Designing a nanobody against an UNC5B-like netrin receptor

The starting design is a nanobody (VHH) that rests two loops, CDR2 and CDR3, against the strands and loops of its target, netrin receptor UNC5B-like isoform X1 from Neoptera. All structures and binding effects here are computed predictions, not measurements.

Target sequence, possibly a single domain of the protein: MTLYLKKTFTSVPYSVSVETDRNVELRCLPPEGVPPPRVYWLRNNVPIEPDNNMIVSSEGNLLIGQARLQDTANYTCVAENVAAKRLSDPALLTVYGKFSFASITLLRYACMPRG

Starting nanobody: QVQLVESGGGLVQPGGSLRLSCAASGSTSSLSKRGWYRQAPGKQRELVAHIFINGFIKYADSVKGRFTISRDNAKNTVYLQMNSLKPEDTAVYYCNEEQLKRDPRGGGLTKEYESWGQGTQVTVSS

Co-folded model of the target and the binder:
């Protein structure tokens, strides 16, 4: 049995904007590996503490029950097994208040990554 | 283990409504996912909707805006309110529950086991 973890994620999270109180799913399908990798998430490069509002699904997705303004952050998916540890590029989650269309537009552009 | 009992299926005209119920015995697990799947004749079973304990809800695209999943924790019961029903919604609807446990190394949830109900028929026709 050869142990490995491929470098390329099957699916990575992408940046999204959502209203407060909405459900949020940040998708992550880890690279192929033996043994199968486990998935966890970083919020601004710090491991997310388990809580009642944030759950990492069995597939590896980050599920937020009710989005809050303070959840606005960069999220990184980590896939790890005994052979290796792989990180996705960060994805920006932007959470905005209701009836704040102009704020949504400015926030998306201001937080866009720059080369 | 959890035992699931569905009810509320039946025959309804297009545009009508039905409310399915899924009562569970015994479990008060804080780490569970319960939902509804359906299977039409000659087709594979497909997700309709599920709800996690944190209130995260996912719907199939085909039912968004028409179906609503909800949970009554006191009764350990999950409901599926189906409005604006169409003939293509005709299927056997199954309740499913996944019992999950937290990965001790801080990863995601791991399925410990799952339970299925016996199904309830929903038929939408004139």
């Amino acid at each position: 049995m050869t142990l490995y973890l491929k470098k390329t994620f099957t699916s990575v999270p992408y940046s999204v904007s959502v209203e407060t109180d909405r459900n949020v799913e940040l998708r992550c399908l880890p690279p192929e590996g033996v043994p199968p990798p486990r998935v966890y998430w970083l919020r601004n490069n710090v491991p997310i503490e388990p809580d009642n509002n944030m759950i990492v699904s069995s597939e590896g997705n980050l599920l937020i029950g009710q989005a809050r303004l303070q959840d606005t952050a960069n999220y990184t998916c980590v896939a790890e097994n005994v052979a290796a540890k792989r990180l996705s590029d960060p994805a920006l989650l932007t959470v905005y208040g209701k009836f704040s269309f102009a704020s949504i537009t400015l926030l998306r552009y201001a937080c866009m990554p720059r080369g | 283990q959890v035992q699931l009992v569905e009810s509320g299926g039946g025959l309804v005209q297009p545009g009508g409504s039905l409310r399915l119920s899924c009562a569970a015995s015994g479990s008060t697990s804080s780490l569970s996912k319960r939902g509804w799947y359906r299977q039409a004749p000659g087709k594979q079973r497909e997700l309709v909707a599920h709800i996690f304990i944190n209130g995260f809800i996912k719907y199939a695209d085909s039912v968004k805006g028409r179906f609503t999943i909800s949970r009554d924790n006191a009764k350990n019961t999950v409901y599926l309110q189906m409005n604006s029903l169409k003939p293509e919604d005709t299927a056997v609807y199954y309740c499913n529950e996944e019992q999950l446990k937290r990965d001790p190394r801080g990863g995601g949830l791991t399925k410990e086991y799952e339970s299925w109900g016996q199904g309830t028929q929903v038929t939408v026709s004139s």

Numbering runs sequentially along each chain and follows no antibody scheme. In CDR2, F52 and F56 both lie against target L63, while N54, G55 and I57 supply hydrogen bonds. In CDR3, R102 and R105 touch target P50 and R38, and the backbone of G108 and L109 pairs with target V39, V56 and S58. Each step mutates the baseline, the nanobody that has fared best so far.

1. F56->L, in CDR2, is predicted to diminish binding sharply. The phenylalanine spans target N23, V24, E25 and L63, whereas the leucine variant has no reliable placement on the target. Leucine is hydrophobic too, so the breadth of the flat ring probably matters. F56 stays.

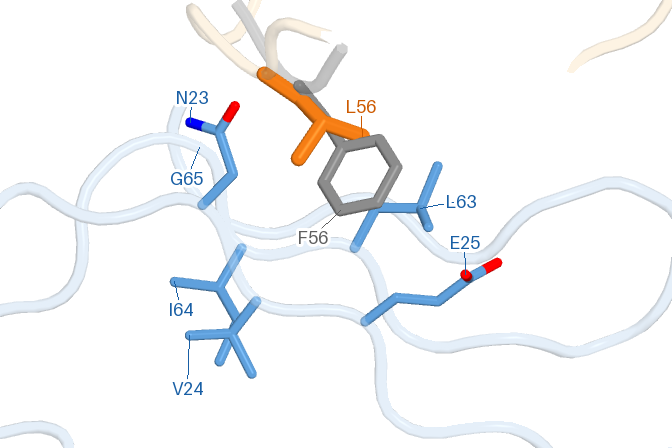
F56->L near target N23, V24, E25 and L63, with the old side chain gray, the new one orange and target residues blue. Throughout, dashed lines are the polar contacts of just the one model drawn; the discussion ignores those that don't recur across predictions.

2. With N54->A, also in CDR2, the modelled interaction gets much weaker. The asparagine hydrogen-bonds to the backbone of target N53 and L63 and rests against target N53 and I55. Alanine's methyl group cannot make such bonds, which plausibly explains why no convincing complex emerges. N54 is retained.

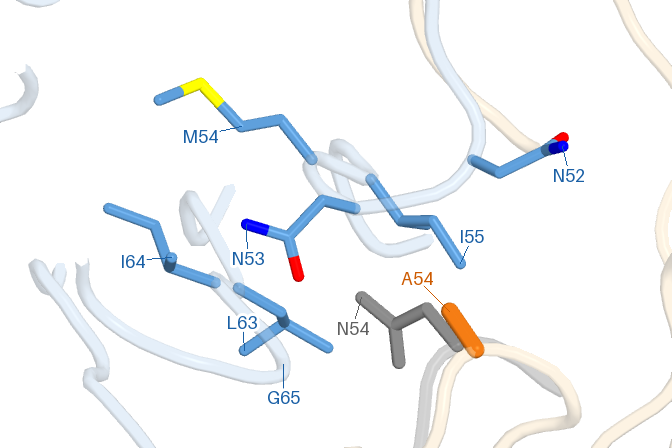
N54->A, laid onto the earlier design's pose, near target N53, I55 and L63.

3. E98->L, in CDR3, comes out far behind in the prediction. The glutamate has no lasting contact with the target, yet the leucine variant cannot be placed with confidence. The contacts do not explain this; E98 may help support the nanobody's own loop shape. The baseline stands.

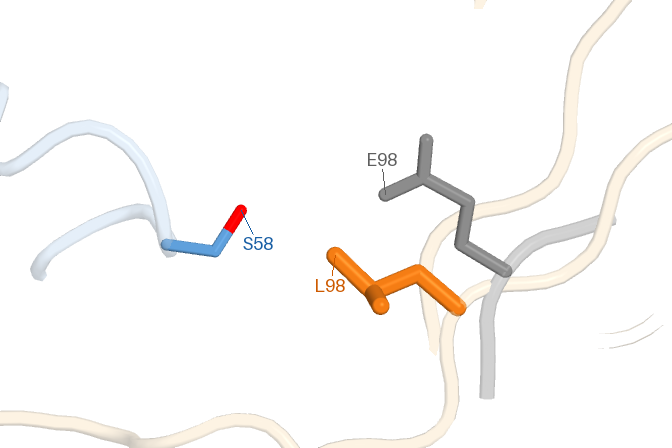
E98->L, shown with target S58.

4. The CDR2 mutation G55->E is predicted to impair binding. Both residues hydrogen-bond to target N23 through their backbone, so no lost contact accounts for the decline. Glycine tolerates backbone angles that strain other residues, and this loop may need that freedom. G55 remains.

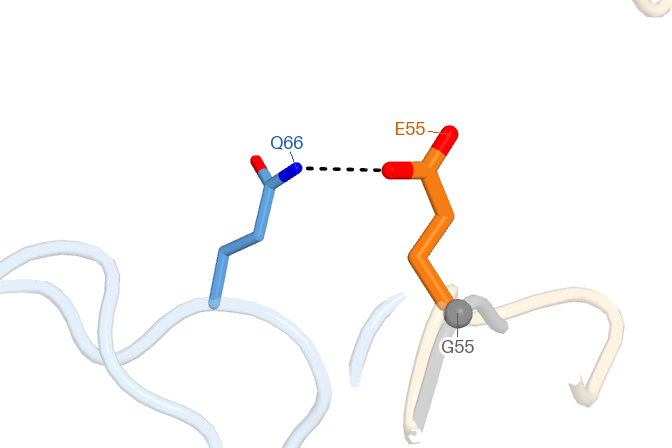
G55->E, shown with target Q66.

5. R102->M, in CDR3, makes the modelled interaction weaker. Methionine still lies against target P50, but two backbone hydrogen bonds vanish further along the loop, from G108 to target V39 and from L109 to target S58. Arginine's polar tip may therefore help position CDR3 as a whole, and it is kept.

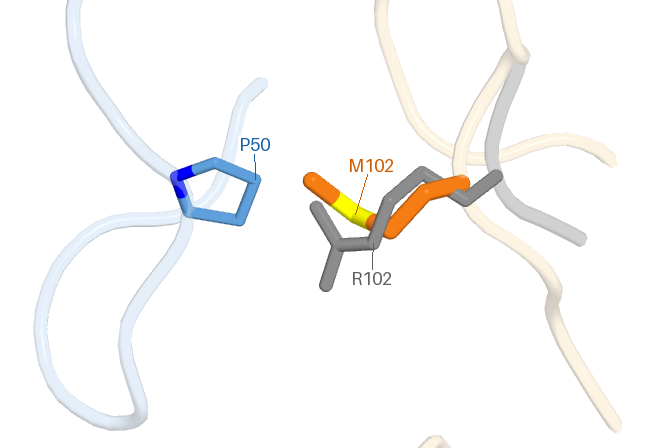
R102->M beside target P50.

6. Predicted binding is essentially unchanged by I57->V in CDR2. The hydrogen bond to target N23 comes from the backbone and survives the loss of one carbon from the side chain. With nothing gained, the baseline keeps I57.

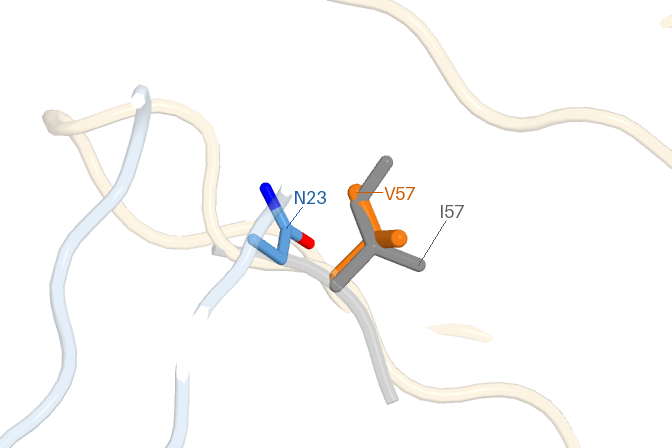
I57->V beside target N23.

7. I53->N, in CDR2, is predicted to boost binding. The isoleucine only grazes target I55, and the asparagine makes no steady contact at all, but neighbouring F52 now reaches target I55 as well as L63. The benefit seems indirect: asparagine suits turns and may let the loop seat its aromatic ring better. This variant becomes the baseline.

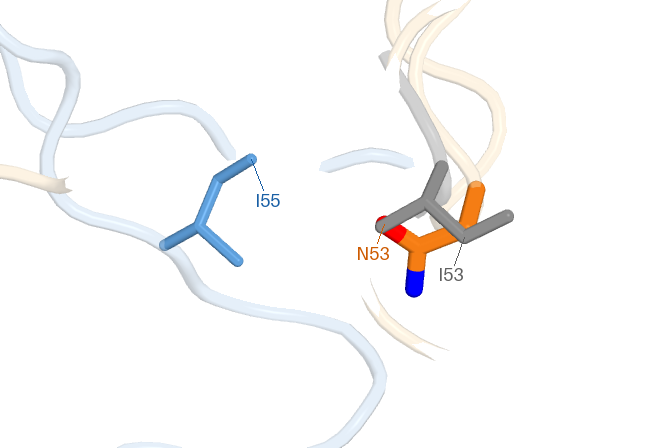
I53->N near target I55.

8. With G108->Q, in CDR3, the design comes out ahead in the prediction. In the current baseline the glycine merely brushes the target. Glutamine packs against target V39, V56 and S58 and hydrogen-bonds to the backbone of V39, S57 and S58. A slender side chain ending in an amide appears well matched to these exposed backbone groups. Q108 is carried forward.

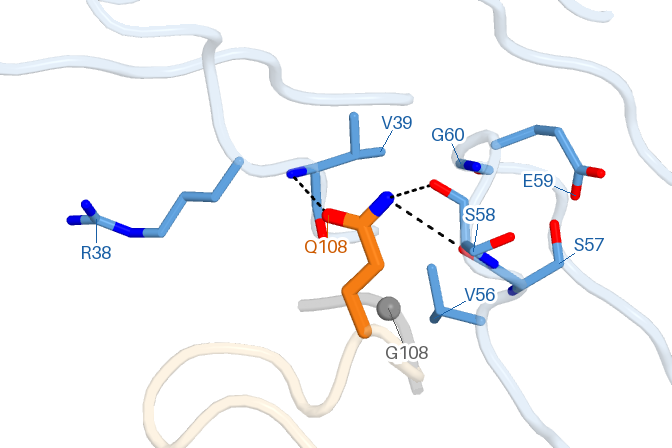
G108->Q among target V39, V56, S57 and S58.

9. The modelled interaction gets weaker with F52->L in CDR2. Phenylalanine covers target I55 and L63, while leucine loses the first and hardly reaches the second. Bridging these two hydrophobic strand residues seems to take a larger side chain, so F52 stays.

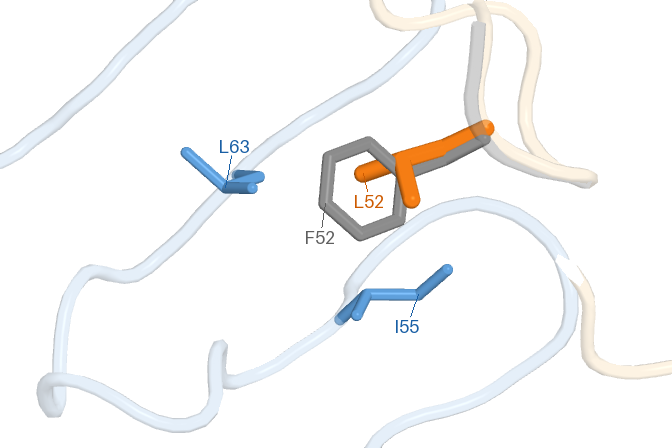
F52->L facing target I55 and L63.

10. N54->T in CDR2, together with D103->E, R105->Y and Q108->W in CDR3, is predicted to impair binding severely. No dependable pose remains. The set replaces both amides that bond to the target backbone, N54 and Q108, along with R105, which now forms a salt bridge to target E80, and D103, which skims target R38. Losing the amides is a plausible cause, but no single mutation can be blamed. None is adopted.

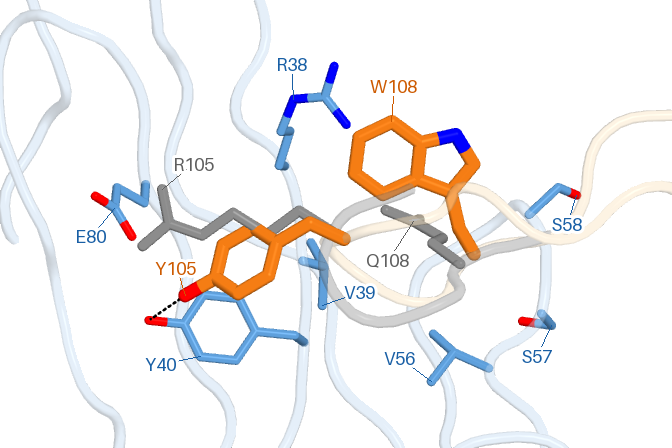
Q108->W and R105->Y near target R38, V39, V56, S58 and E80.

11. R105->Y alone, in CDR3, leaves the modelled interaction about level. Arginine pairs with target E80 but also sits close to the like charge of target R38. Tyrosine still rests on R38 and has neither charge interaction, so the lost attraction and the relieved repulsion may cancel. The baseline is unchanged.

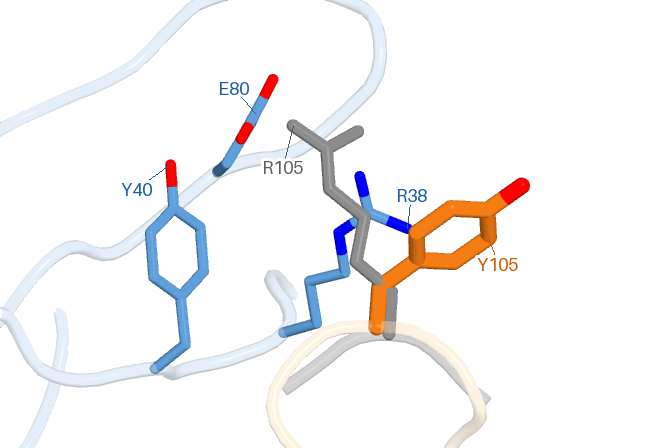
R105->Y near target R38, Y40 and E80.

12. F52->Y and F56->M in CDR2, with R105->N and G106->S in CDR3, come out behind in the prediction. Y52 and M56 touch the same target residues as the phenylalanines they replace. N105 gives up the salt bridge and scarcely meets target R38, against which S106 now packs. R102 also loses a hydrogen bond it has been making to the backbone of target D51. The cost cannot be divided among the four mutations, and all are dropped.

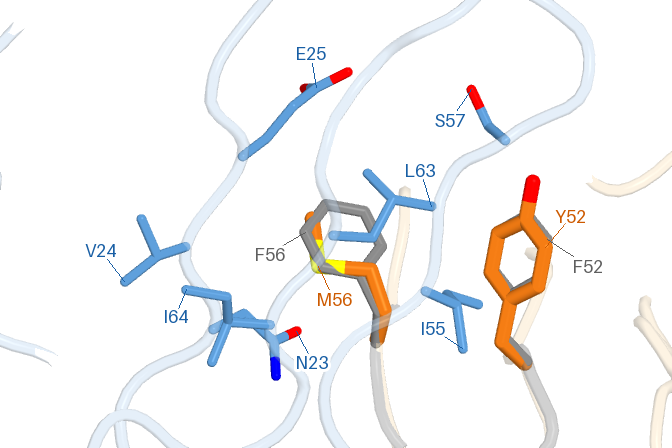
F56->M and F52->Y against target N23, V24, E25, I55 and L63.

13. F52->D, in CDR2, is predicted to diminish binding greatly. The packing against target I55 and L63 disappears, and the nanobody shifts to another pose in which the aspartate just brushes target N23. A short, charged side chain is presumably a poor cover for this hydrophobic patch. The baseline holds.

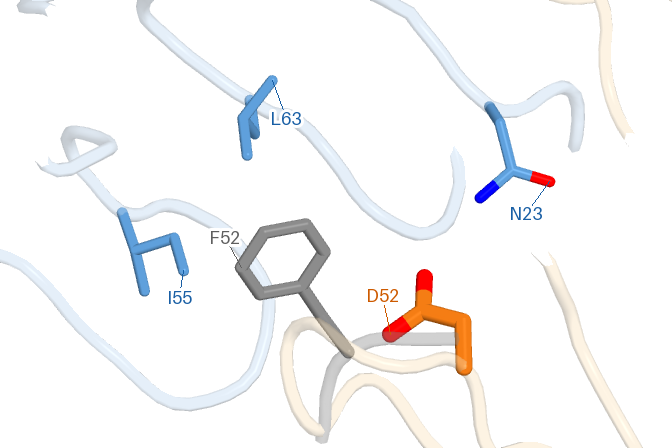
F52->D with target N23, I55 and L63.

14. F52->Y in CDR2, with R105->Y, L109->V and K111->L in CDR3, is predicted to improve binding. Y52 preserves the packing on target I55 and L63. V109 keeps the backbone pairing with target V56 and packs on V56 and S57, where leucine leaned on I55. Y105 has no steady contact, nor does position 111 before or after.

Elsewhere, L31 of CDR1 now meets target I55, and R102 bonds to the backbone of target M54. Q108 gains a backbone pairing with target V39 while losing its bond to S57. Valine's preference for extended backbone may help, but the gain belongs to the set, and all four mutations enter the baseline.

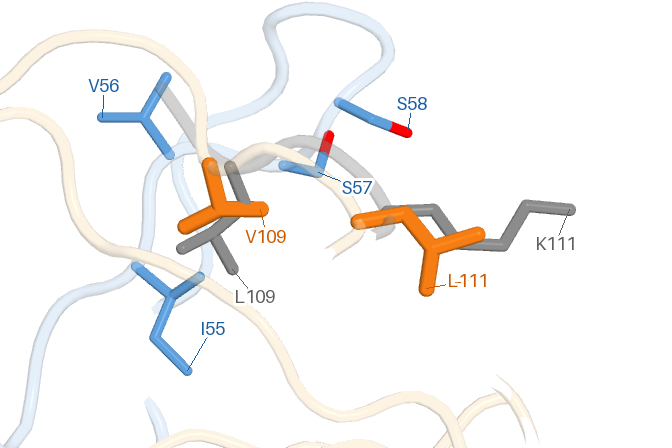
L109->V and K111->L with target I55, V56, S57 and S58.

15. After Q108->F, in CDR3, the modelled interaction is far weaker. Glutamine bonds to target V39 and S58 and fits against V39, V56, S57, S58 and G60. Phenylalanine retains only the contact with V56, and a new touch between V109 and target I55 does not compensate. This site appears to need hydrogen bonding more than hydrophobic bulk. Q108 stays.

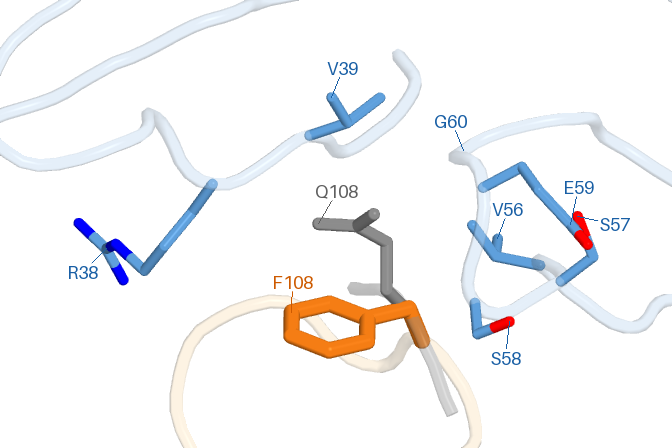
Q108->F among target V39, V56, S57, S58 and G60.

16. L31->Y in CDR1, combined with Y52->H, F56->N and I57->A in CDR2, falls far behind in the prediction. The variant finds no trustworthy pose. It alters the residues covering target I55 and L63 and both contacts that F56 and I57 make with target N23. Smaller, more polar residues at 52 and 56 are likely contributors, though their effects are not isolated here. The set is discarded.

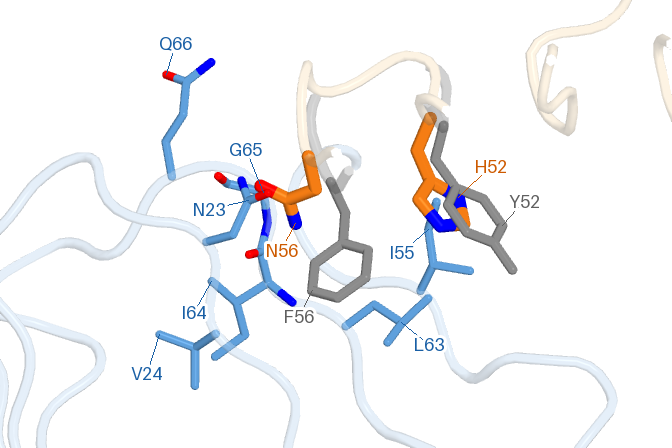
F56->N and Y52->H, laid onto the earlier design's pose, near target N23, V24, I55 and L63.

17. V109->R, in CDR3, is predicted to impair binding heavily. The backbone pairing with target V56 persists, but the packing on V56 and S57 goes. L31 also leaves target I55, and R102 loses its bonds to target D51 and M54. A long, charged side chain here seems to unsettle the surrounding interface, so V109 is kept.

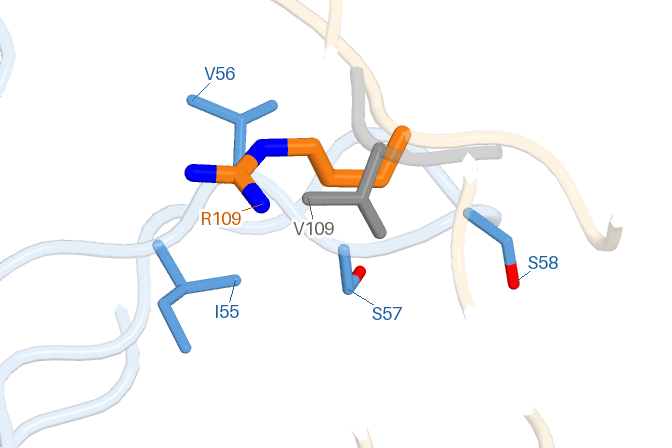
V109->R beside target I55, V56, S57 and S58.

The best design overall is the one from step 14, carrying F52->Y, I53->N, R105->Y, G108->Q, L109->V and K111->L. It comes out far ahead of the start in the prediction, with a confidently modelled interface.

Final nanobody: QVQLVESGGGLVQPGGSLRLSCAASGSTSSLSKRGWYRQAPGKQRELVAHIYNNGFIKYADSVKGRFTISRDNAKNTVYLQMNSLKPEDTAVYYCNEEQLKRDPYGGQVTLEYESWGQGTQVTVSS

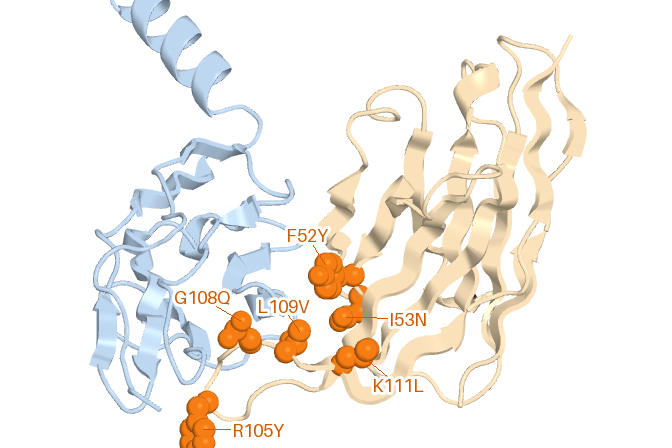
The final complex, with the target pale blue, the nanobody pale orange and the side chains that differ from the start as orange spheres.

The predictions favor a binder that covers this target's hydrophobic patch and hydrogen-bonds to the exposed backbone around it. For the cover, they prefer phenylalanine or tyrosine at nanobody position 52, over target I55 and L63, and phenylalanine at 56, across target N23 to E25 and L63. L31 adds to the packing on target I55.

For the hydrogen bonds, they favor asparagine at 54, glutamine at 108 and arginine at 102, with the nanobody's backbone at 55 and 57 meeting target N23. Position 109 suits an aliphatic residue such as valine, paired with target V56. G55, N53 and E98 of the nanobody are also preferred, perhaps for loop shape, while 57 accepts valine and 105 accepts tyrosine.

The changes to avoid, by these predictions, are leucine in place of either aromatic ring, aspartate at 52, glutamate at 55, arginine at 109, and nonpolar replacements for the polar side chains at 54, 98, 102 and 108.